How do you grip a surface where oily and charged groups sit side by side? Our site, on a sigma-70 family RNA polymerase sigma factor, mixes aromatic rings and a leucine with acidic and basic side chains. A binder has to cover the greasy parts without burying a charge that has no partner.

Here is the target: MTYNRVKTIKKVSDFFGDPNAINTPSDFKDLLDLAHITNVDSLYHSPVISDMPTNRSIENRMEESTINHLFGGQPAKDELATIGIALHNMEYRFGHIIYLRHFKFMSIEDIAETVDYSSSNVRKLLDTAYYKFALWTEEYLKLTVSVAVE

And here is our starting minibinder, 91 residues long: MKKNFYLPPFTLSVGDSTVTLFYDDDGNPKFKMESDNPEDAYKLFQEGSKILHEQLKKAKSPEEKKEIKDALDALVDAILEWDEEYEKKLQ

A model of the two together, with the target as the first chain:
């Protein structure tokens, strides 16, 4: 499957939302609300499935998202577990860049100062991280955009 | 062409994979990543980044800091170029 990189990156960015615009909704922020998560940082630092139900298959999370409102946020918790798993299992530093941006709410400039890369390179790393996140979560979040066929 | 660099050329290895700092004819730092798999490539990226950040903390002049920052930027460019080429091979 060939994906449109630019559109896929934008779709992931929109999914997480602008961390500097706290009052602007996004699907990620909606998941946190539905799951009653108040400490976003714990999703990254805790064993990602320690508080999850006995639901054993992450592949089934997207099928369950439509019933979240019926079952007290459990499908949202399952999707958040998928996100945590993706961030820990993505190549090396890409999950960490997303963590700093969307779990620690750091600006690109603050991230650059922390990791001692230029802001331009942090943007490049973040864009690549978004793309790899979409690939990793394809079965669950459907964040990829396919290349249009002529 | 600049002949004396604060960071001499070097090569890091993990298994059969390597990343090498060198300088082009204009004196710009470049990295060449050679690897067959992402695990090794990103390990080399991390080790290279760690070494360069340690050197950046020790750097005393703006000229030395700029050279190390330019090397860090080149390292990021190398891993991202490697990653894009690796994804093409998977298609």

Every structure and outcome we discuss is computed, not measured.

The binder presents two helices. The first, carrying positions 42 to 56, runs from target Glu91 and its neighbours toward Asp116 and Tyr117. The second, carrying positions 69 to 87, follows the target from Tyr117 to Lys132. Each design mutates the best so far, which we call the baseline.

## Design 1

The binder bearing Tyr42 to Lys, Phe45 to Tyr and Val76 to Thr is predicted to fall far short of the baseline. Originally, Tyr42 rests against target Glu91, Tyr92 and Phe94, Phe45 against target Arg93, and Val76 against target Tyr117, Asn121 and Leu125. The mutant has no reliable placement. Perhaps lysine repels Arg93, or threonine's hydroxyl suits its oily surroundings poorly.

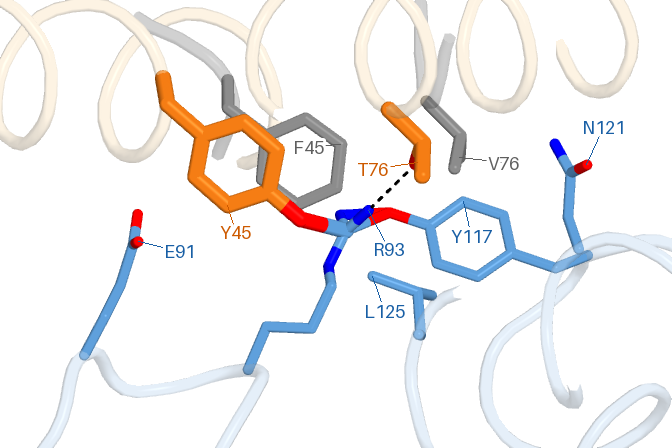
Val76 to Thr and Phe45 to Tyr, with old side chains gray, new ones orange, and target residues including Arg93, Tyr117 and Leu125 blue. In every panel, a dashed line is a polar contact in that particular model; a bond that most other predictions lack is treated as absent in the text.

## Design 2

Owing to Leu72 to Glu and Asp73 to Phe, the modelled complex weakens sharply. In the baseline, Leu72 leans on target Tyr117, and Asp73 hydrogen-bonds to target Ser118 and Asn121. Now no convincing arrangement emerges, plausibly because we have a charge at a greasy contact and a ring at a polar one.

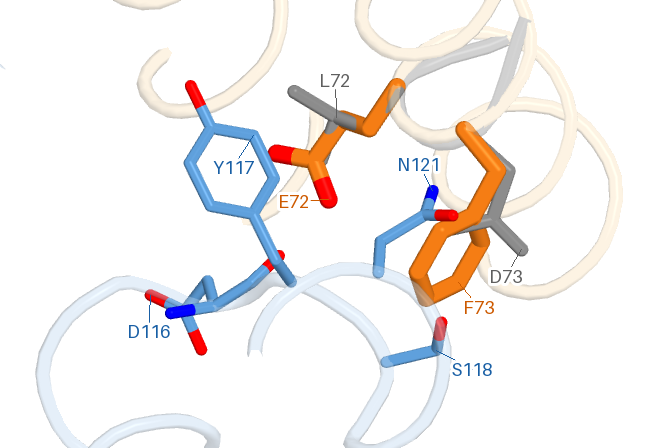
Asp73 to Phe and Leu72 to Glu, overlaid on the earlier pose beside target Tyr117, Ser118 and Asn121.

## Design 3

The predicted outcome for Ser49 to Val with Ile79 to Val, against the baseline, is a gain. Ser49's hydrogen bond to target Tyr117 gives way to a glancing touch, and position 79 has no lasting contact before or after. Binder His53 also loses its packing against Tyr117, and binder Asp77 its salt bridge to target Lys124. These contacts do not explain the gain. Both valines join the baseline.

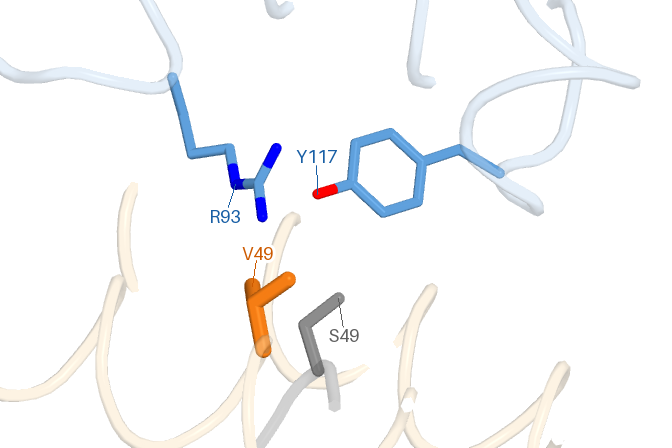
Ser49 to Val, with target Arg93 and Tyr117.

## Design 4

Note that His53 to Asn, Asp83 to Tyr and Glu87 to Asp are together expected to weaken the complex greatly. His53 normally hydrogen-bonds to the backbone of target Val115, Asp83 pairs with target Lys132, and Glu87 grazes target Tyr131 and Lys132. The mutant's position is uncertain. Tyrosine cannot keep the salt bridge, and asparagine may not reach that backbone.

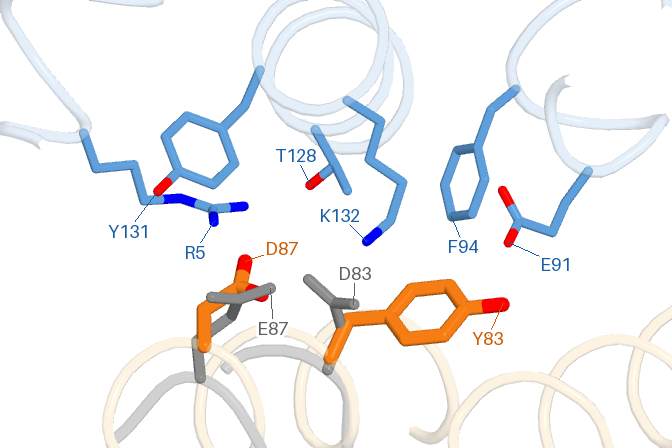
Asp83 to Tyr and Glu87 to Asp, placed on the earlier pose near target Tyr131 and Lys132.

## Design 5

With Lys69 to Arg and Glu87 to Arg, the binder is predicted to stick far worse than the baseline. The old contacts are faint: Lys69 brushes target Asp116, and Glu87 brushes target Tyr131 and Lys132. Yet the mutant finds no dependable fit. Charges act at a distance, so Arg87 may repel that target lysine.

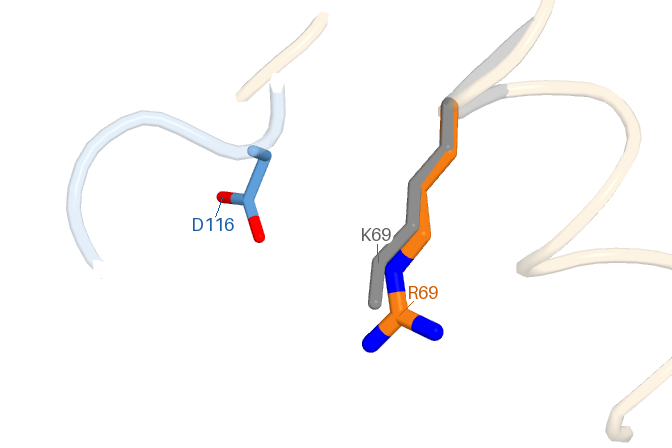
Lys69 to Arg, overlaid on the earlier pose beside target Asp116.

## Design 6

Tyr42 to His with Leu56 to His greatly weakens predicted binding. In this baseline, Tyr42 lies against target Glu91 and Phe94 and hydrogen-bonds to target Lys132, while Leu56 meets target Asp116. No clear binding mode remains. Histidine, shorter than tyrosine and more polar than leucine, may be a poor substitute for either.

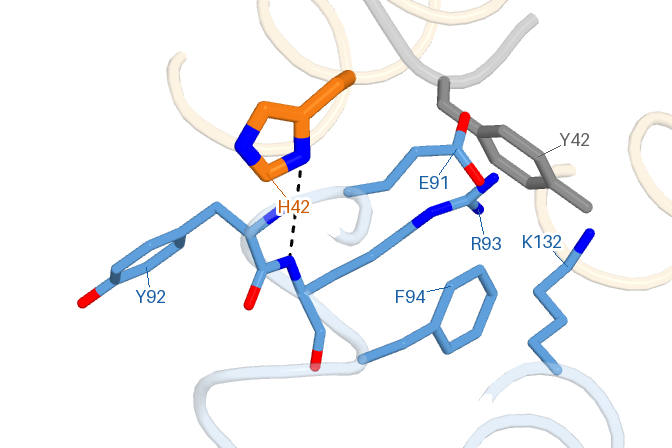
Tyr42 to His, with target Glu91, Phe94 and Lys132.

## Design 7

The binder bearing Phe45 to Tyr, Lys69 to Arg and Asp83 to Ser underperforms the baseline by a wide predicted margin. The original residues meet target Arg93, Asp116 (lightly) and Lys132, respectively, and their replacements cannot be placed with confidence. Serine gives up the salt bridge to Lys132, a plausible cause, though both other mutations also appear in earlier losses.

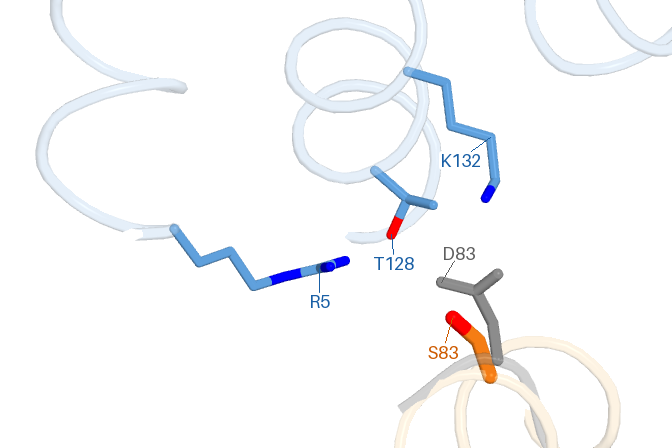
Asp83 to Ser, set on the earlier pose near target Thr128 and Lys132.

## Design 8

With Leu56 to Tyr, Asp73 to Glu and Leu80 to His, the computed complex becomes much weaker. Beforehand, Leu56 touches target Asp116, Asp73 bonds to target Ser118 and Asn121, and Leu80 nestles against target Lys124, Leu125 and Thr128. Afterward, the docking is unresolved. Glutamate's extra carbon could misalign the hydrogen bonds, or either new ring could crowd the interface.

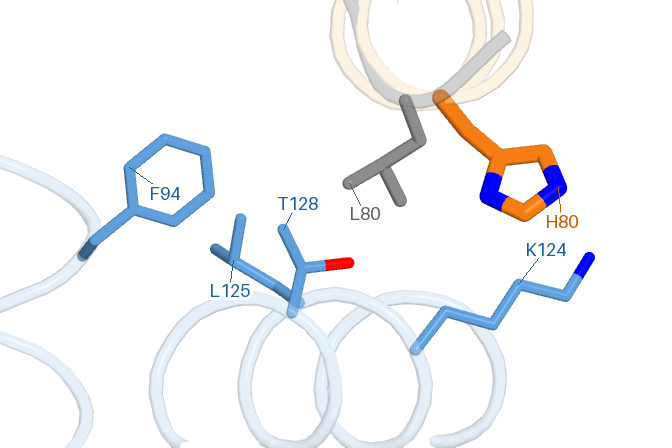
Leu80 to His, overlaid on the earlier pose among target Phe94, Lys124, Leu125 and Thr128.

## Design 9

For Leu72 to Met and Asp83 to His, the predicted outcome is a large loss. Leu72's contact with target Tyr117 and Asp83's salt bridge to target Lys132 give way to an ill-defined complex. Methionine stays oily but is more flexible, and mostly neutral histidine probably cannot replace the acid's attraction.

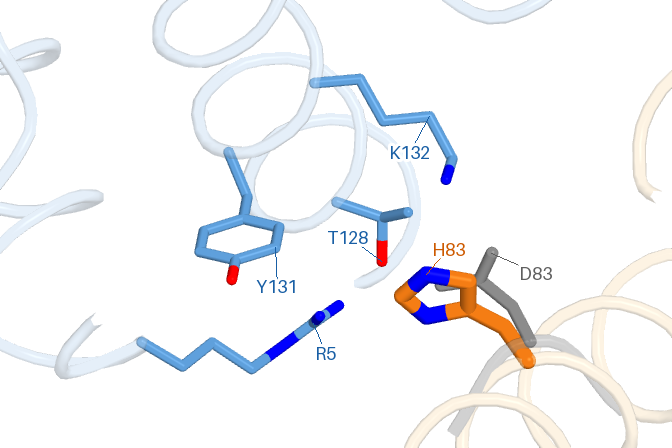
Asp83 to His, placed on the earlier pose near target Thr128, Tyr131 and Lys132.

## Design 10

Tyr42 to Phe and Leu56 to Phe are expected to weaken the complex severely. Without its hydroxyl, residue 42 cannot keep the side-chain hydrogen bond to target Lys132, and a ring at 56 may fit target Asp116 less well than leucine does. With no trustworthy pose, either explanation remains possible.

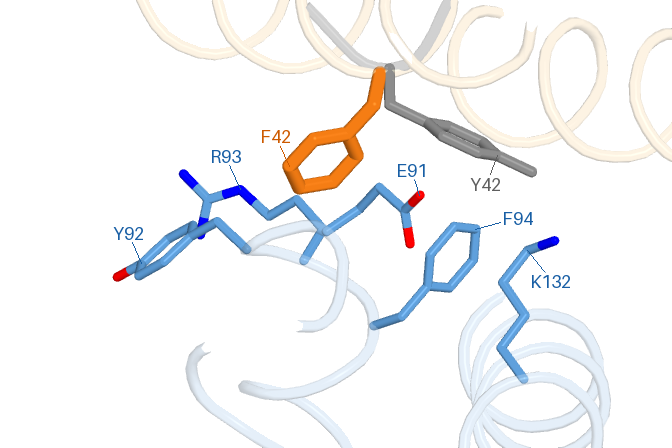
Tyr42 to Phe, overlaid on the earlier pose with target Glu91, Phe94 and Lys132.

## Design 11

The binder bearing Ser13 to Phe, Asp36 to Asn and Tyr42 to Glu is predicted to hold the target far better than the baseline. Position 13, in a strand, and position 36, in a loop, make no persistent target contact in either form.

Residue 42 gives up target Phe94 and Lys132. As glutamate, it rests against target Glu91 and Tyr92, hydrogen-bonds to the backbone of Tyr92 and Arg93, and forms a salt bridge with Arg93. That arginine also gains packing from binder Val79 and a salt bridge from binder Asp83.

A carboxylate suits both backbone amides and arginine, so Glu42 is the likeliest contributor, although it is not tested alone. All three mutations carry forward.

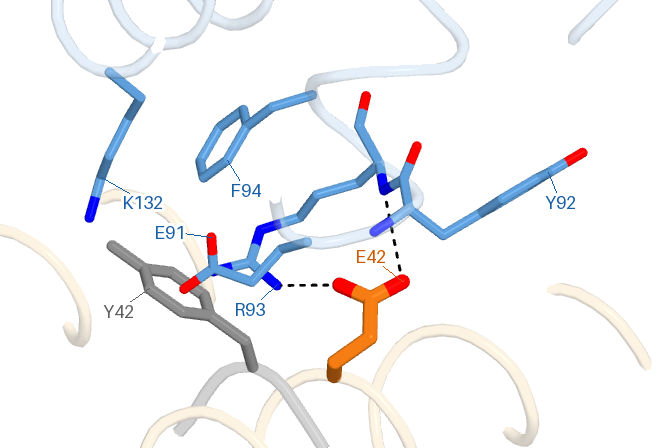
Tyr42 to Glu, with target Glu91, Tyr92, Arg93, Phe94 and Lys132.

## Design 12

Glu42 to Phe with Gln46 to Leu sharply reduces predicted binding. Both original residues touch target Tyr92, and Glu42 also pairs with target Arg93. The mutant has no settled orientation. A phenyl ring offers neither the charge nor the hydrogen bonds, which may explain the loss, though leucine could contribute.

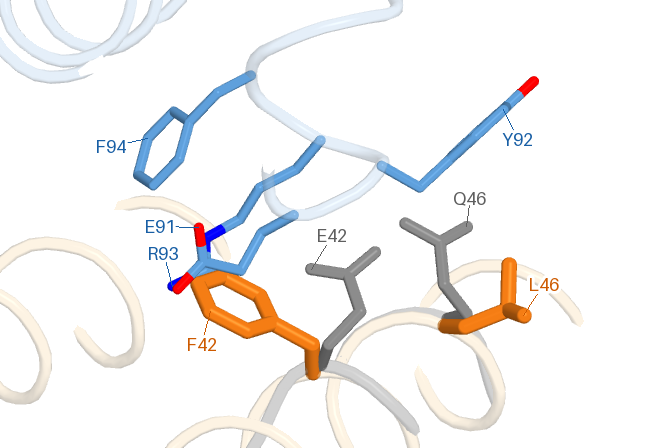
Glu42 to Phe and Gln46 to Leu, set on the earlier pose beside target Tyr92 and Arg93.

## Design 13

The binder bearing Gln46 to Glu and Leu80 to Arg is computed to trail the baseline badly. Gln46 ordinarily meets target Tyr92, and Leu80 meets target Phe94, Lys124 and Leu125. No reliable interface survives. Arginine may be unwelcome beside oily groups and a lysine, while the new acid may repel target Glu91.

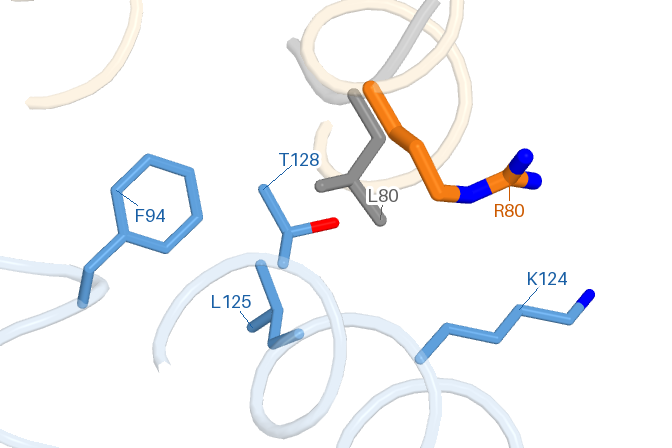
Leu80 to Arg, with target Phe94, Lys124, Leu125 and Thr128.

## Design 14

With Glu42 to Asp and Leu80 to Gly, the modelled complex stays about as strong as before. Aspartate keeps glutamate's contacts with target Glu91, Tyr92 and Arg93, while glycine loses leucine's packing. Binder Phe45 and Val49 now press on target Tyr117, but binder Val76 leaves target Leu125, and binder Glu87 loses its salt bridge to target Lys132. Leucine thus seems dispensable here, perhaps because other packing compensates. The baseline stays unchanged.

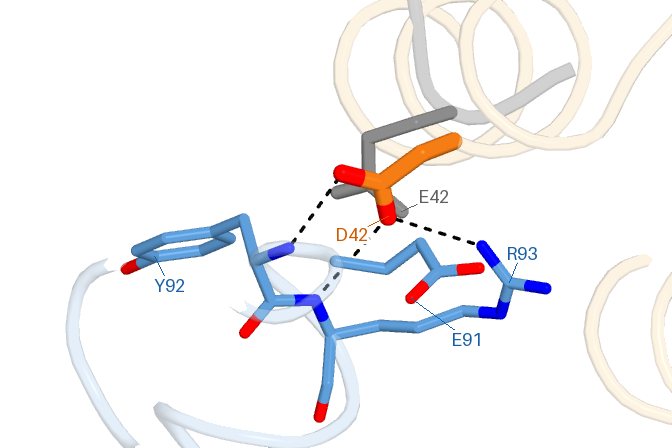
Glu42 to Asp, with target Glu91, Tyr92 and Arg93.

## Design 15

The predicted outcome for Phe45 to Gln and Val76 to Asp is a heavy loss. In the baseline, Phe45 lies against target Arg93, and Val76 against target Tyr117, Asn121 and Leu125. The mutant lacks a credible pose. Burying an acid there is probably costly, and removing the ring beside the arginine may add to the cost.

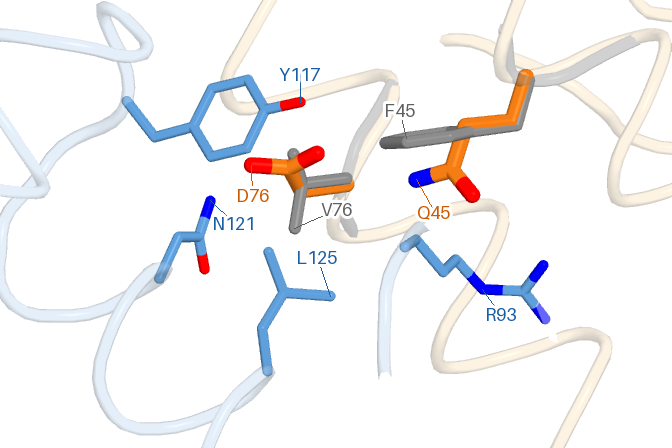
Val76 to Asp and Phe45 to Gln, overlaid on the earlier pose with target Arg93, Tyr117, Asn121 and Leu125.

## What this target wants

Our best is design 11, predicted to bind far better than the start, with Phe13, Asn36, Glu42, Val49 and Val79 as its changes.

Here is its sequence: MKKNFYLPPFTLFVGDSTVTLFYDDDGNPKFKMESNNPEDAEKLFQEGVKILHEQLKKAKSPEEKKEIKDALDALVDAVLEWDEEYEKKLQ

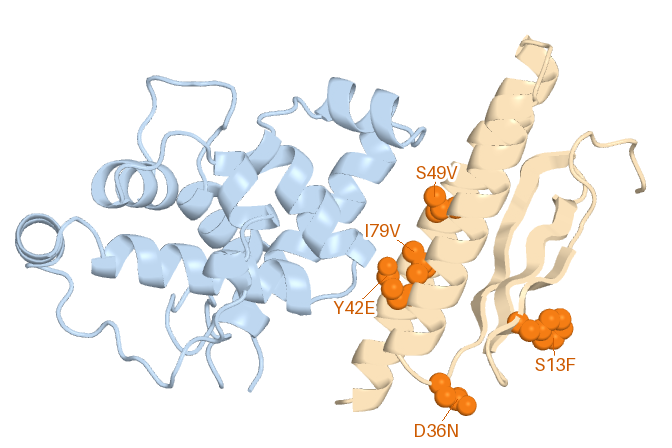
The final complex, with the target pale blue, the binder pale orange, and side chains that differ from the start as orange spheres.

Because every mutation comes in company, our advice on single positions is inference. The predictions favor an acid at binder position 42, glutamate or aspartate, facing target Arg93 and the adjacent backbone. They favor keeping binder Asp83 and Glu87 opposite target Arg93 and Lys132, Asp73 to hydrogen-bond with target Ser118 and Asn121, and His53 to reach the backbone of target Val115.

Among these polar anchors, they favor hydrophobic packing: binder Phe45 on target Arg93, Leu56 on target Asp116, and Leu72 and Val76 around target Tyr117. Binder position 80 accepts leucine or, alongside Asp42, glycine.

They disfavor designs that put positive charge at 42 or 87, a bulky polar group at 80, or an acid at 72 or 76, and those that strip the acid from 73 or 83.